User: What is the target, and where does the binder sit on it? Here are the sequences.

Target: MAIFIDTGLFLALYNAEDAHHQRSKELFKDALTGSLGRIYTSDYVIDEAITIIMVRTKQHNLAAELGKYLIESPRITKLTVDGDVFTEAWRIFQSLNDKFLSFTDCTSLALLEKHRLNQIMSFDHGFDGLTKRIA

Starting binder: MEAEERERRLIREFLEAVDEAAIELQRRLESKDLSEETRRRLRRIYRRRINILFDDMDELARQ

The predicted pose of the binder on its target:
């Protein structure tokens, strides 16, 4: 049993004023206490999270604090978007012309498939019908 | 400005403490001598500790 966590979860966790903040704390607690199995994310998700904080706050040190936690946490396994995953994500992105999923979201779908993960922790309804979404 | 920087540093420190609590739970759950009832009790105890850490984190983030 395993759970992949997307960008929006981490952003909501890190900002007390986020509309999903309280829910993100409950979900992350469930993941940390082992009720959802092993915790995964990806280098592309981490990149997106750091970049969004940097753009929103324009404060390098705040983005670095989030990045330091995500990169160094021993509780979160960081999967790599390698060439095969990137190529598959591009195929997925082209095929989902009726969805509003980012390319990062498509890399997450490709990683779920490659690593035989079947659920994603995300507030993005775009994943509905493509994988099991925990929200 | 300076309050936001201190707040974000404190948030990271609380998340690190949450990680430490979760690591300790994992170590306790890896014992082969535990009943399922004891495993459930341990998860409940550590969820409560993590809740306290999250509450403290949010309290310190307020003005």
């Amino acid at each position: 049993m395993a759970i992949f966590i997307d960008t929006g979860l981490f952003l909501a966790l890190y900002n007390a004023e986020d509309a999903h903040h309280q829910r993100s704390k409950e979900l992350f607690k469930d993941a940390l206490t082992g009720s959802l199995g092993r915790i995964y994310t990806s280098d592309y998700v981490i990149d997106e999270a750091i970049t969004i904080i940097m753009v929103r706050t324009k404060q390098h040190n705040l983005a670095a604090e989030l990045g330091k936690y995500l990169i160094e946490s021993p509780r979160i396994t960081k999967l790599t978007v390698d060439g095969d995953v990137f190529t598959e994500a591009w195929r997925i992105f082209q095929s989902l012309n009726d969805k509003f999923l980012s390319f990062t979201d498509c890399t997450s779908l490709a990683l779920l498939e490659k690593h035989r993960l079947n659920q994603i922790m995300s507030f993005d309804h775009g994943f509905d019908g493509l994988t099991k979404r925990i929200a | 400005m300076e309050a936001e920087e201190r707040e974000r540093r404190l948030i990271r420190e609380f998340l690190e403490a949450v990680d430490e609590a979760a690591i300790e739970l994992q170590r306790r759950l890896e014992s082969k001598d535990l009943s399922e009832e004891t495993r459930r009790r341990l998860r409940r105890i550590y969820r409560r500790r993590i809740n306290i850490l999250f509450d403290d984190m949010d309290e310190l983030a307020r003005q």

Model: The target is VapC, an archaeal ribonuclease. The site is a mostly helical surface, with hydrophobic residues such as Leu13, Tyr14, Phe28 and Tyr69 and charged ones such as Lys25, Lys29, Glu65 and Arg75. The 63-residue minibinder meets it with two helices. All structures and outcomes here are computed, and none has been confirmed by experiment.

User: What does Glu5Arg/Arg47Glu do in the binder?

Model: Glu5, on the first helix, rests against target Asn61. Arg47, on the second, forms a salt bridge with target Asp30 and a hydrogen bond with Thr33, but also lies against the positive Lys29. The pair is expected to enhance affinity, and this design becomes the current lead. Arg5 still touches target Asn61, while Glu47 contacts target Lys29 and Thr33 and sits near the negative Asp30. Relieving repulsion from Lys29 may outweigh the lost salt bridge, though either replacement could be responsible.

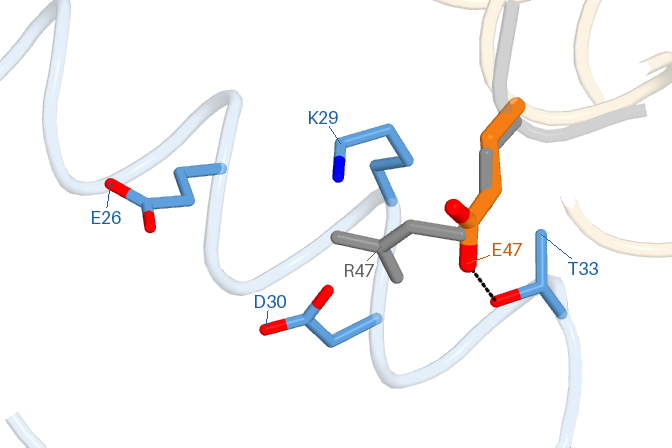
Arg47Glu beside target Lys29, Asp30 and Thr33, with the old side chain gray, the new one orange and target residues blue. Here and below, any dashes link polar atoms that lie close in one sampled model; the text follows the consensus of the predictions, so the two can differ.

User: What about Arg12Ala/Asp58Gly?

Model: Binder Arg12 pairs with target Glu65 and touches Lys68 and Tyr69. Binder Asp58 pairs with target Lys25 and hydrogen-bonds to His21. The variant is predicted to bind much more weakly than the current lead, and cannot be placed reliably. Losing two salt bridges is a plausible cause, and glycine may also loosen the second helix.

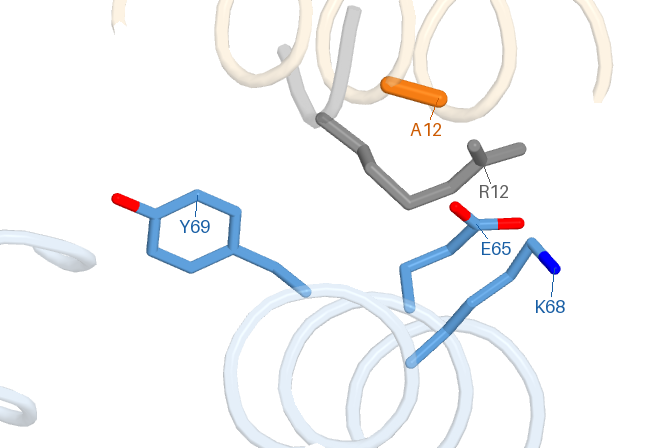
Arg12Ala, overlaid on the earlier pose, near target Glu65, Lys68 and Tyr69.

User: And Glu16Phe/Phe54Ser?

Model: Binder Glu16 lies near the like-charged target Glu72, and binder Phe54 leans on target Leu13 and Lys25. This step is expected to reduce affinity sharply. No dependable pose emerges. Serine may give up useful nonpolar contact, but the new phenylalanine could also contribute.

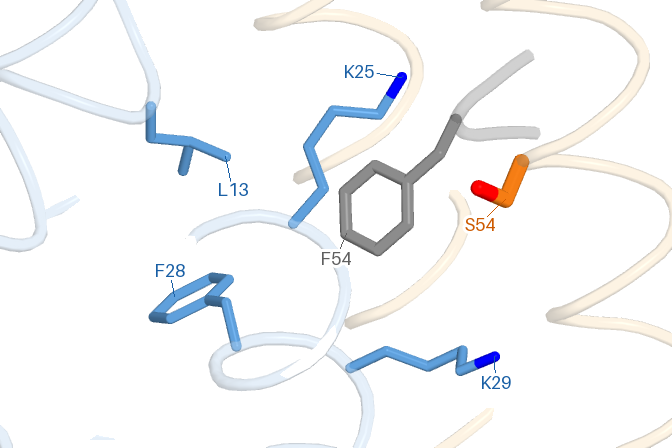
Phe54Ser with target Leu13, Lys25, Phe28 and Lys29.

User: How does Asp19Leu fare?

Model: Asp19, on the binder's first helix, hydrogen-bonds to target Tyr69 and Ser73 and lies against Arg75. With leucine there, the design is predicted to bind far more weakly. Its placement is uncertain, but leucine's side chain cannot accept hydrogen bonds, which suggests that those two hydroxyls need a polar partner.

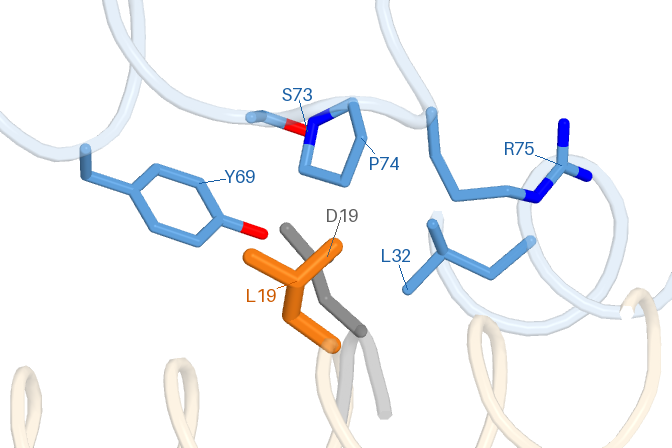
Asp19Leu with target Tyr69, Ser73 and Arg75.

User: What happens with Leu15Trp?

Model: Binder Leu15, one turn earlier, touches target Tyr14 and Tyr69. The replacement is expected to enhance affinity greatly and joins the current lead. Tryptophan keeps both contacts, reaches target Leu13 and Phe28, and hydrogen-bonds to Tyr14. Its broad ring probably fills this hydrophobic patch more completely, while also offering a polar NH.

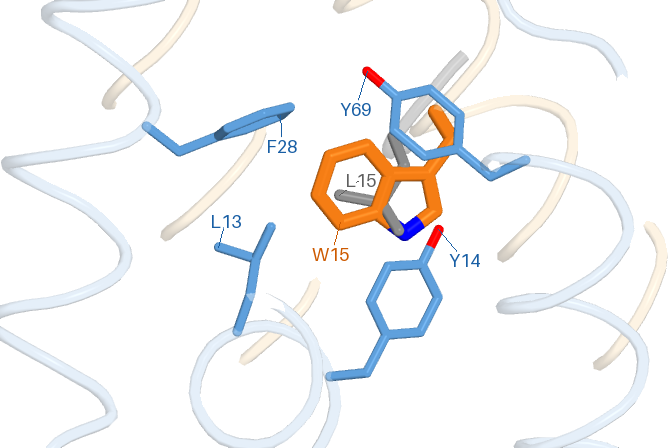
Leu15Trp among target Leu13, Tyr14, Phe28 and Tyr69.

User: And Trp15Phe?

Model: Binder Trp15 has the ring contacts and hydrogen bond just described. The phenylalanine version is predicted to bind more weakly, so tryptophan stays. Phenylalanine touches the same target residues but makes no hydrogen bond to Tyr14. That bond, the larger ring, or both seem to matter.

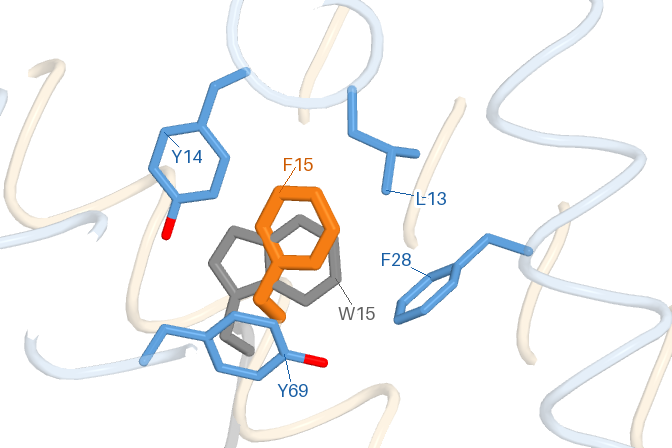
Trp15Phe among target Leu13, Tyr14, Phe28 and Tyr69.

User: What does Ala22Pro do?

Model: Ala22, within the binder's first helix, sits against target Leu32 and Arg75. Proline is expected to reduce affinity greatly, and leaves no trustworthy pose. It lacks the backbone NH that a helix uses for hydrogen bonding, so it probably distorts the segment carrying binder Trp15 and Asp19.

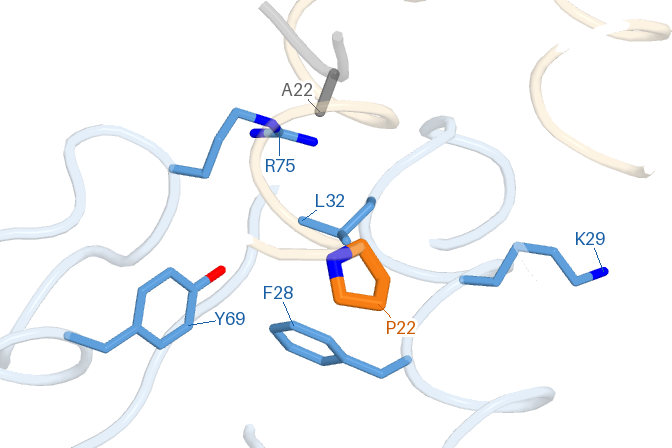
Ala22Pro, overlaid on the earlier pose, near target Leu32 and Arg75.

User: How about Glu4Asn?

Model: Glu4, near the binder's amino terminus, only grazes target Asn61. Predicted affinity is essentially unchanged, and the current lead keeps glutamate. Asparagine makes fuller contact with Asn61, apparently too modest a gain to matter.

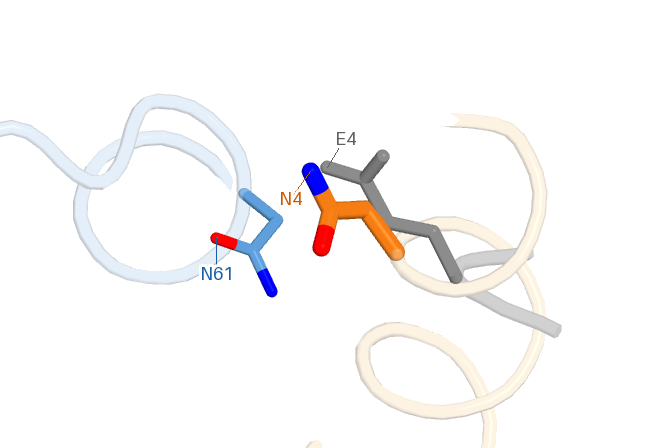
Glu4Asn beside target Asn61.

User: What comes of Asp19Tyr/Asp55Ala?

Model: Binder Asp19 hydrogen-bonds to target Tyr69 and Ser73, while Asp55, on the second helix, forms a salt bridge with target Lys25. This design is predicted to bind much more weakly, with no clear docking position. Tyrosine may be too bulky for the aspartate's place, and alanine cannot pair with lysine, but their effects cannot be separated.

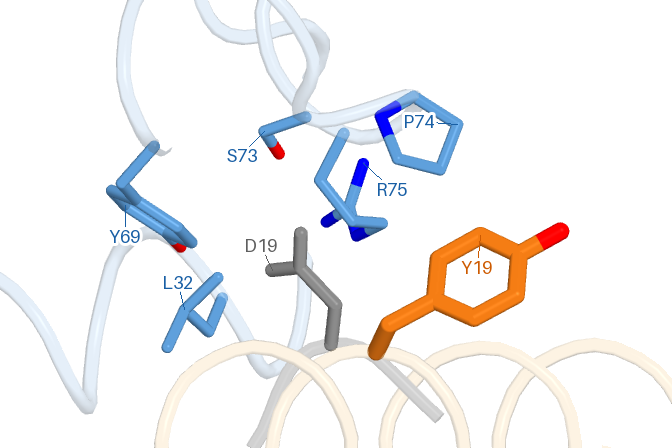
Asp19Tyr, overlaid on the earlier pose, near target Tyr69, Ser73 and Arg75.

User: And Asp19Glu/Asn51Glu?

Model: Besides making its hydrogen bonds, binder Asp19 rests on target Arg75. Binder Asn51 just brushes target Lys29. Together the replacements are expected to reduce affinity steeply. Yet Glu19 still bonds to target Tyr69 and Ser73, and Glu51 gains a salt bridge with target Lys29. The Arg75 contact at position 19 disappears, as does binder Phe54's contact with Lys29. The longer side chains may fit less well, but the contacts do not readily explain so large a drop.

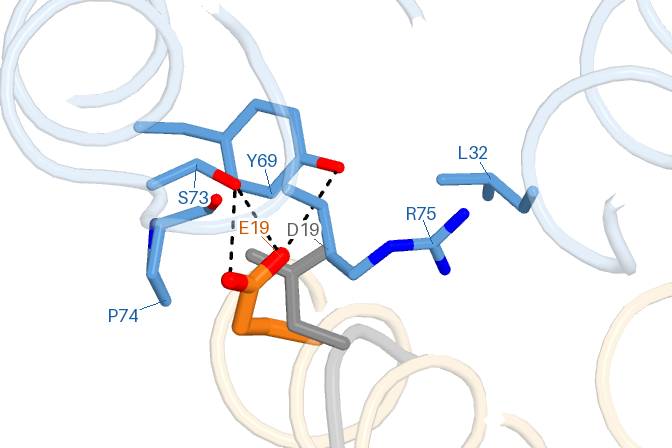
Asp19Glu with target Tyr69, Ser73 and Arg75.

User: What about Arg8Lys/Ala22Tyr?

Model: On the binder's first helix, Arg8 lies along target Asn61 and Glu65, and Ala22 meets target Leu32 and Arg75. The variant is predicted to bind far more weakly, and its pose is unresolved. Lysine preserves the charge, so crowding by tyrosine is a tempting explanation, though this step does not isolate it.

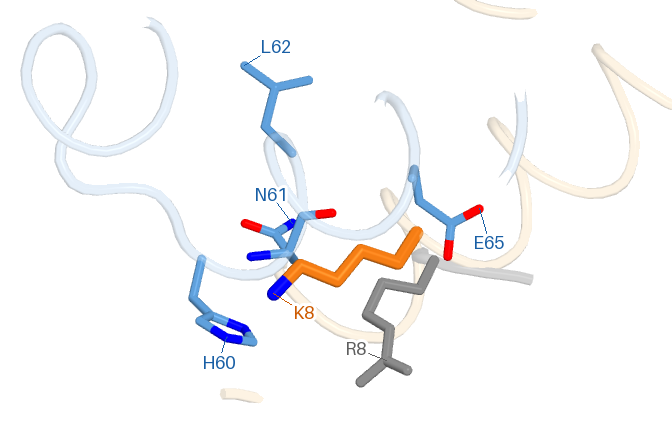
Arg8Lys, overlaid on the earlier pose, near target Asn61 and Glu65.

User: How does Arg8Ala/Glu47Gln compare?

Model: Binder Arg8 contacts target Asn61 and Glu65, and binder Glu47 contacts target Lys29 and Thr33. The pair is expected to reduce affinity substantially. Ala8 keeps the same neighbors, but Gln47 loses Lys29. Binder Asp55 also loses its salt bridge to target Lys25, and binder Asp58 its hydrogen bond to target His21. Each replacement removes a charge beside an opposite one, which may weaken attraction along both helices.

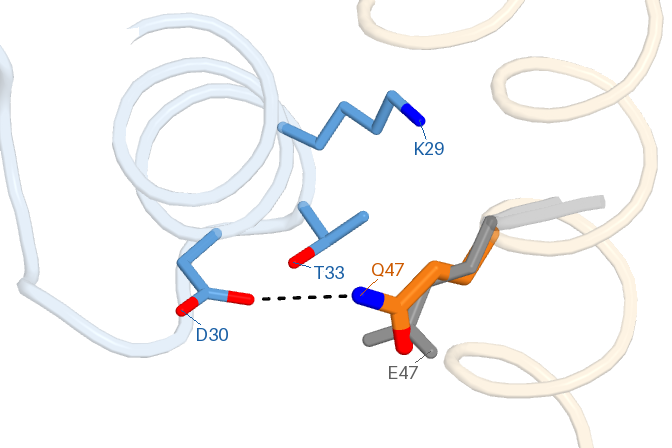
Glu47Gln with target Lys29, Asp30 and Thr33.

User: What happens with Glu4Tyr/Asn51Asp?

Model: Binder Glu4 and Asn51 make only glancing contact with target Asn61 and Lys29, respectively. The new design is predicted to bind much more tightly and becomes the current lead. Tyr4 lies against target His60 and Asn61 and hydrogen-bonds to His60, while Asp51 forms a salt bridge with target Lys29. Binder Arg8 also reaches target Ala64, and binder Ile11 reaches target Leu62. Engaging two marginal positions probably secures both helices, though neither replacement can be credited alone.

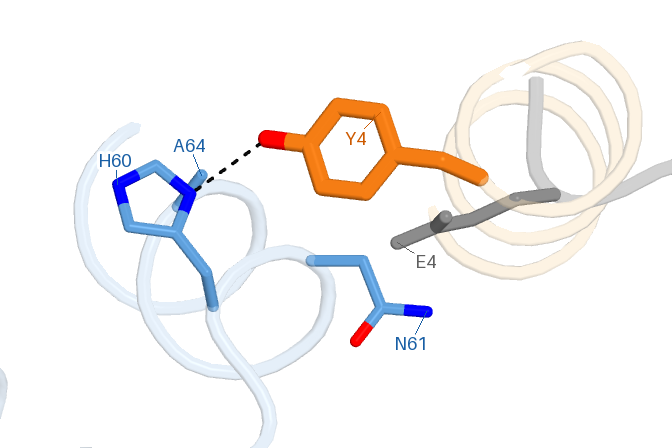
Glu4Tyr with target His60, Asn61 and Ala64.

User: And Arg12Asp/Asp58Tyr?

Model: Binder Arg12 pairs with target Glu65 and touches Lys68, while binder Asp58 bonds to target His21 and Lys25. This step is expected to reduce affinity greatly. Asp12 retains only the Lys68 contact. Tyr58 lies against target His21 and Lys25 and hydrogen-bonds to the Leu13 backbone, but binder Tyr4 loses target His60. The new contacts apparently cannot make up for two missing salt bridges.

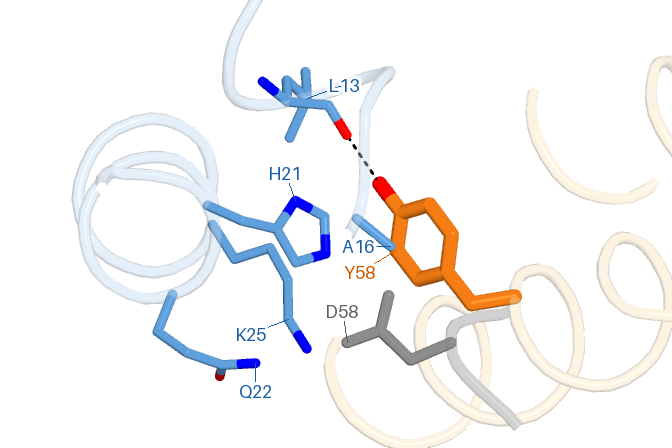
Asp58Tyr with target Leu13, His21 and Lys25.

User: What does Tyr4Asp/Ile11Gly do?

Model: Binder Tyr4 engages target His60 and Asn61, and binder Ile11 rests on target Leu62 and Glu65. The variant is predicted to bind far more weakly. Both new residues scarcely reach the target, the binder shifts, and its Arg8 leaves target Asn61, Ala64 and Glu65. The larger side chains likely hold this end of the helix in place, and glycine may make it less stable.

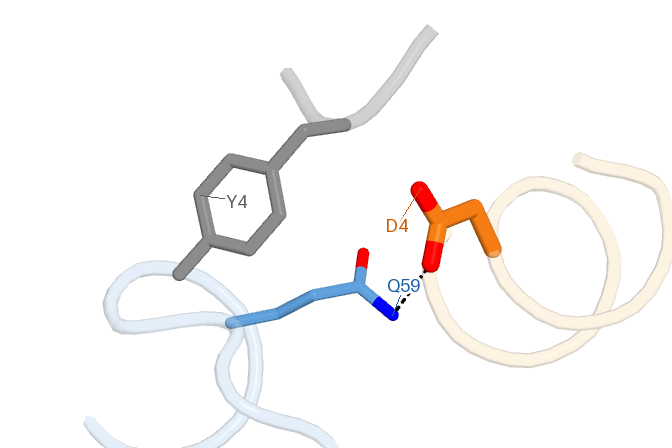
Tyr4Asp near target Gln59, with the old binder overlaid on the new pose.

User: How about Gln26Asp/Glu47Gly?

Model: Binder Gln26, on the first helix, skims target Arg75, while binder Glu47 lies against target Lys29 and Thr33. The combination is expected to reduce affinity. Asp26 gains a salt bridge with Arg75, but Gly47 makes little contact, and binder Asp19 loses its hydrogen bond to target Tyr69. These losses, perhaps with glycine's flexibility, seem to outweigh the gain.

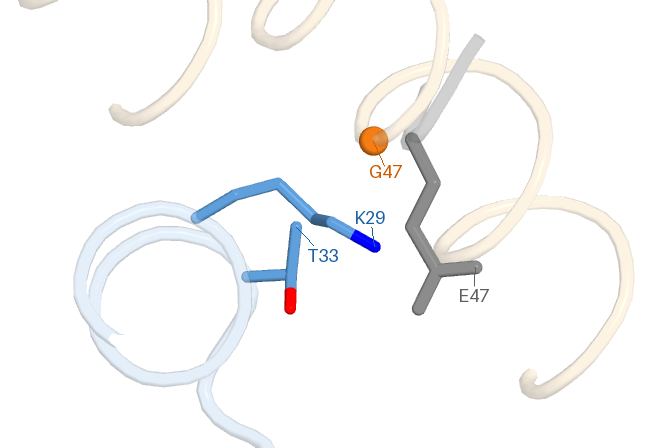
Glu47Gly beside target Lys29 and Thr33.

User: What comes of Arg8Ala/Trp15Leu?

Model: In the current lead, Arg8 touches target Asn61 and Ala64 and forms a salt bridge with Glu65. Binder Trp15 spans target Leu13, Tyr14, Phe28 and Tyr69. With both replaced, the design is predicted to bind much more weakly. Ala8 touches target Leu62 and Glu65 without a salt bridge, and Leu15 loses target Leu13, Phe28 and the hydrogen bond to Tyr14. Binder Tyr4 also disengages. This fits the earlier preference for tryptophan, although alanine may add to the loss.

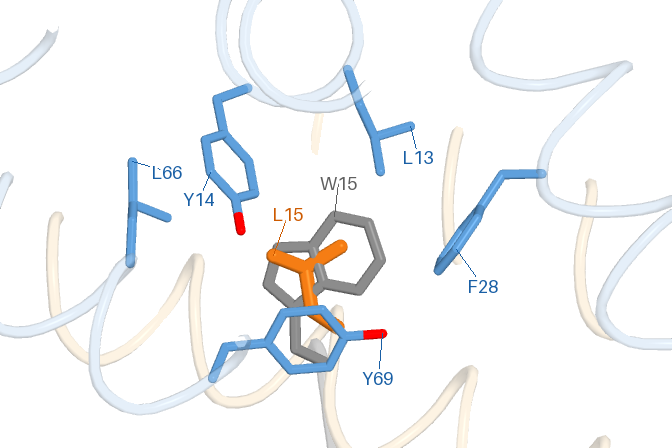
Trp15Leu among target Leu13, Tyr14, Phe28, Leu66 and Tyr69.

User: And Trp15Leu/Asp55Glu?

Model: Binder Trp15 covers that same patch, and binder Asp55 pairs with target Lys25. These replacements are expected to reduce affinity sharply. Leu15 touches only target Tyr69, Glu55 finds no lasting partner, and binder Tyr4 again loses its contacts. An underfilled patch is a likely cause, and keeping the charge at position 55 does not preserve its salt bridge here.

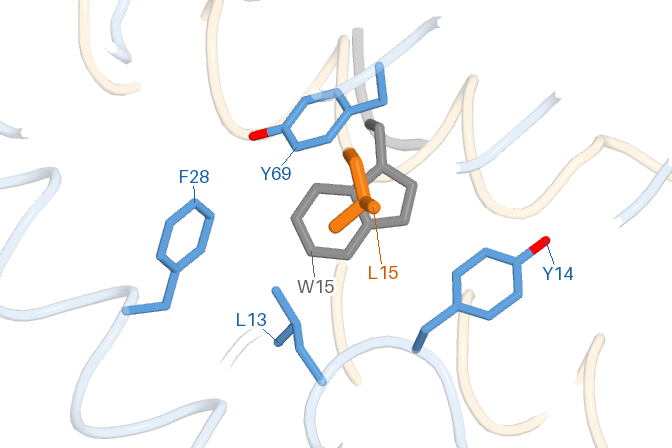
Trp15Leu with target Leu13, Tyr14, Phe28 and Tyr69.

User: What about Asp19Asn/Asp51Glu?

Model: Binder Asp19 hydrogen-bonds to target Tyr69 and Ser73 beside Arg75, and binder Asp51 pairs with target Lys29. The variant is predicted to bind far more weakly and has no reliable pose. Asparagine removes a negative charge near the arginine, while glutamate lengthens the lysine's partner, and either could upset a close polar fit.

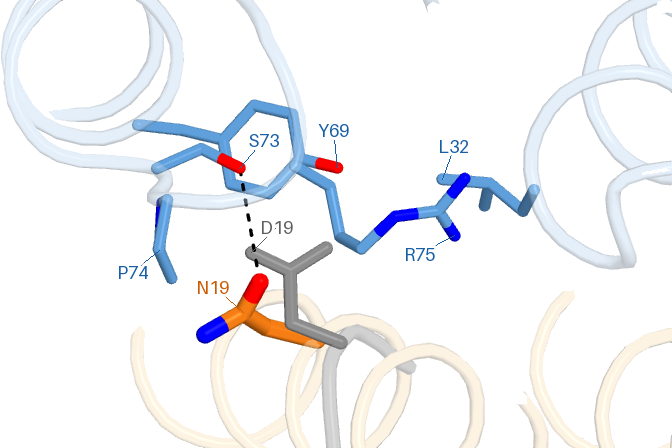
Asp19Asn with target Tyr69, Ser73 and Arg75.

User: Which design comes out best overall?

Model: The design carrying Glu4Tyr/Glu5Arg/Leu15Trp/Arg47Glu/Asn51Asp does. It is predicted to bind much more tightly than the starting binder, with a confidently modelled interface.

Final binder: MEAYRRERRLIREFWEAVDEAAIELQRRLESKDLSEETRRRLRRIYERRIDILFDDMDELARQ

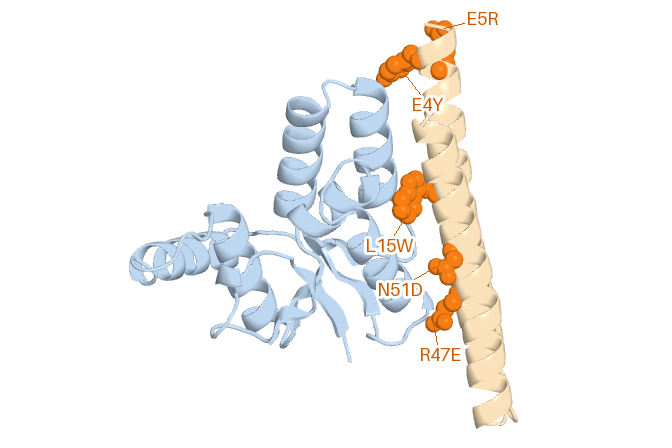
The final complex, with the target pale blue, the binder pale orange and side chains that differ from the start as orange spheres.

User: So what does this target want from a binder?

Model: The predictions most clearly favor two residues on the binder's first helix. At position 15, tryptophan covers target Leu13, Tyr14, Phe28 and Tyr69 and supplies a hydrogen bond that leucine and phenylalanine lack. At position 19, a short, negative aspartate meets the hydroxyls of target Tyr69 and Ser73 beside Arg75.

Paired replacements give less certain support for the rest. They favor binder Tyr4 against target His60, binder Ile11 against target Leu62, and arginines at binder positions 8 and 12 around target Glu65. On the second helix, they favor acidic residues facing the target's lysines, with binder Glu47 and Asp51 at Lys29, and binder Asp55 and Asp58 at Lys25, where binder Phe54 adds nonpolar contact.

The predictions argue against proline at binder position 22, and possibly against bulk there or glycine in the contacting helices. Even conservative replacements at position 19 deserve caution, and a new salt bridge is no assurance of higher predicted affinity when other contacts are lost.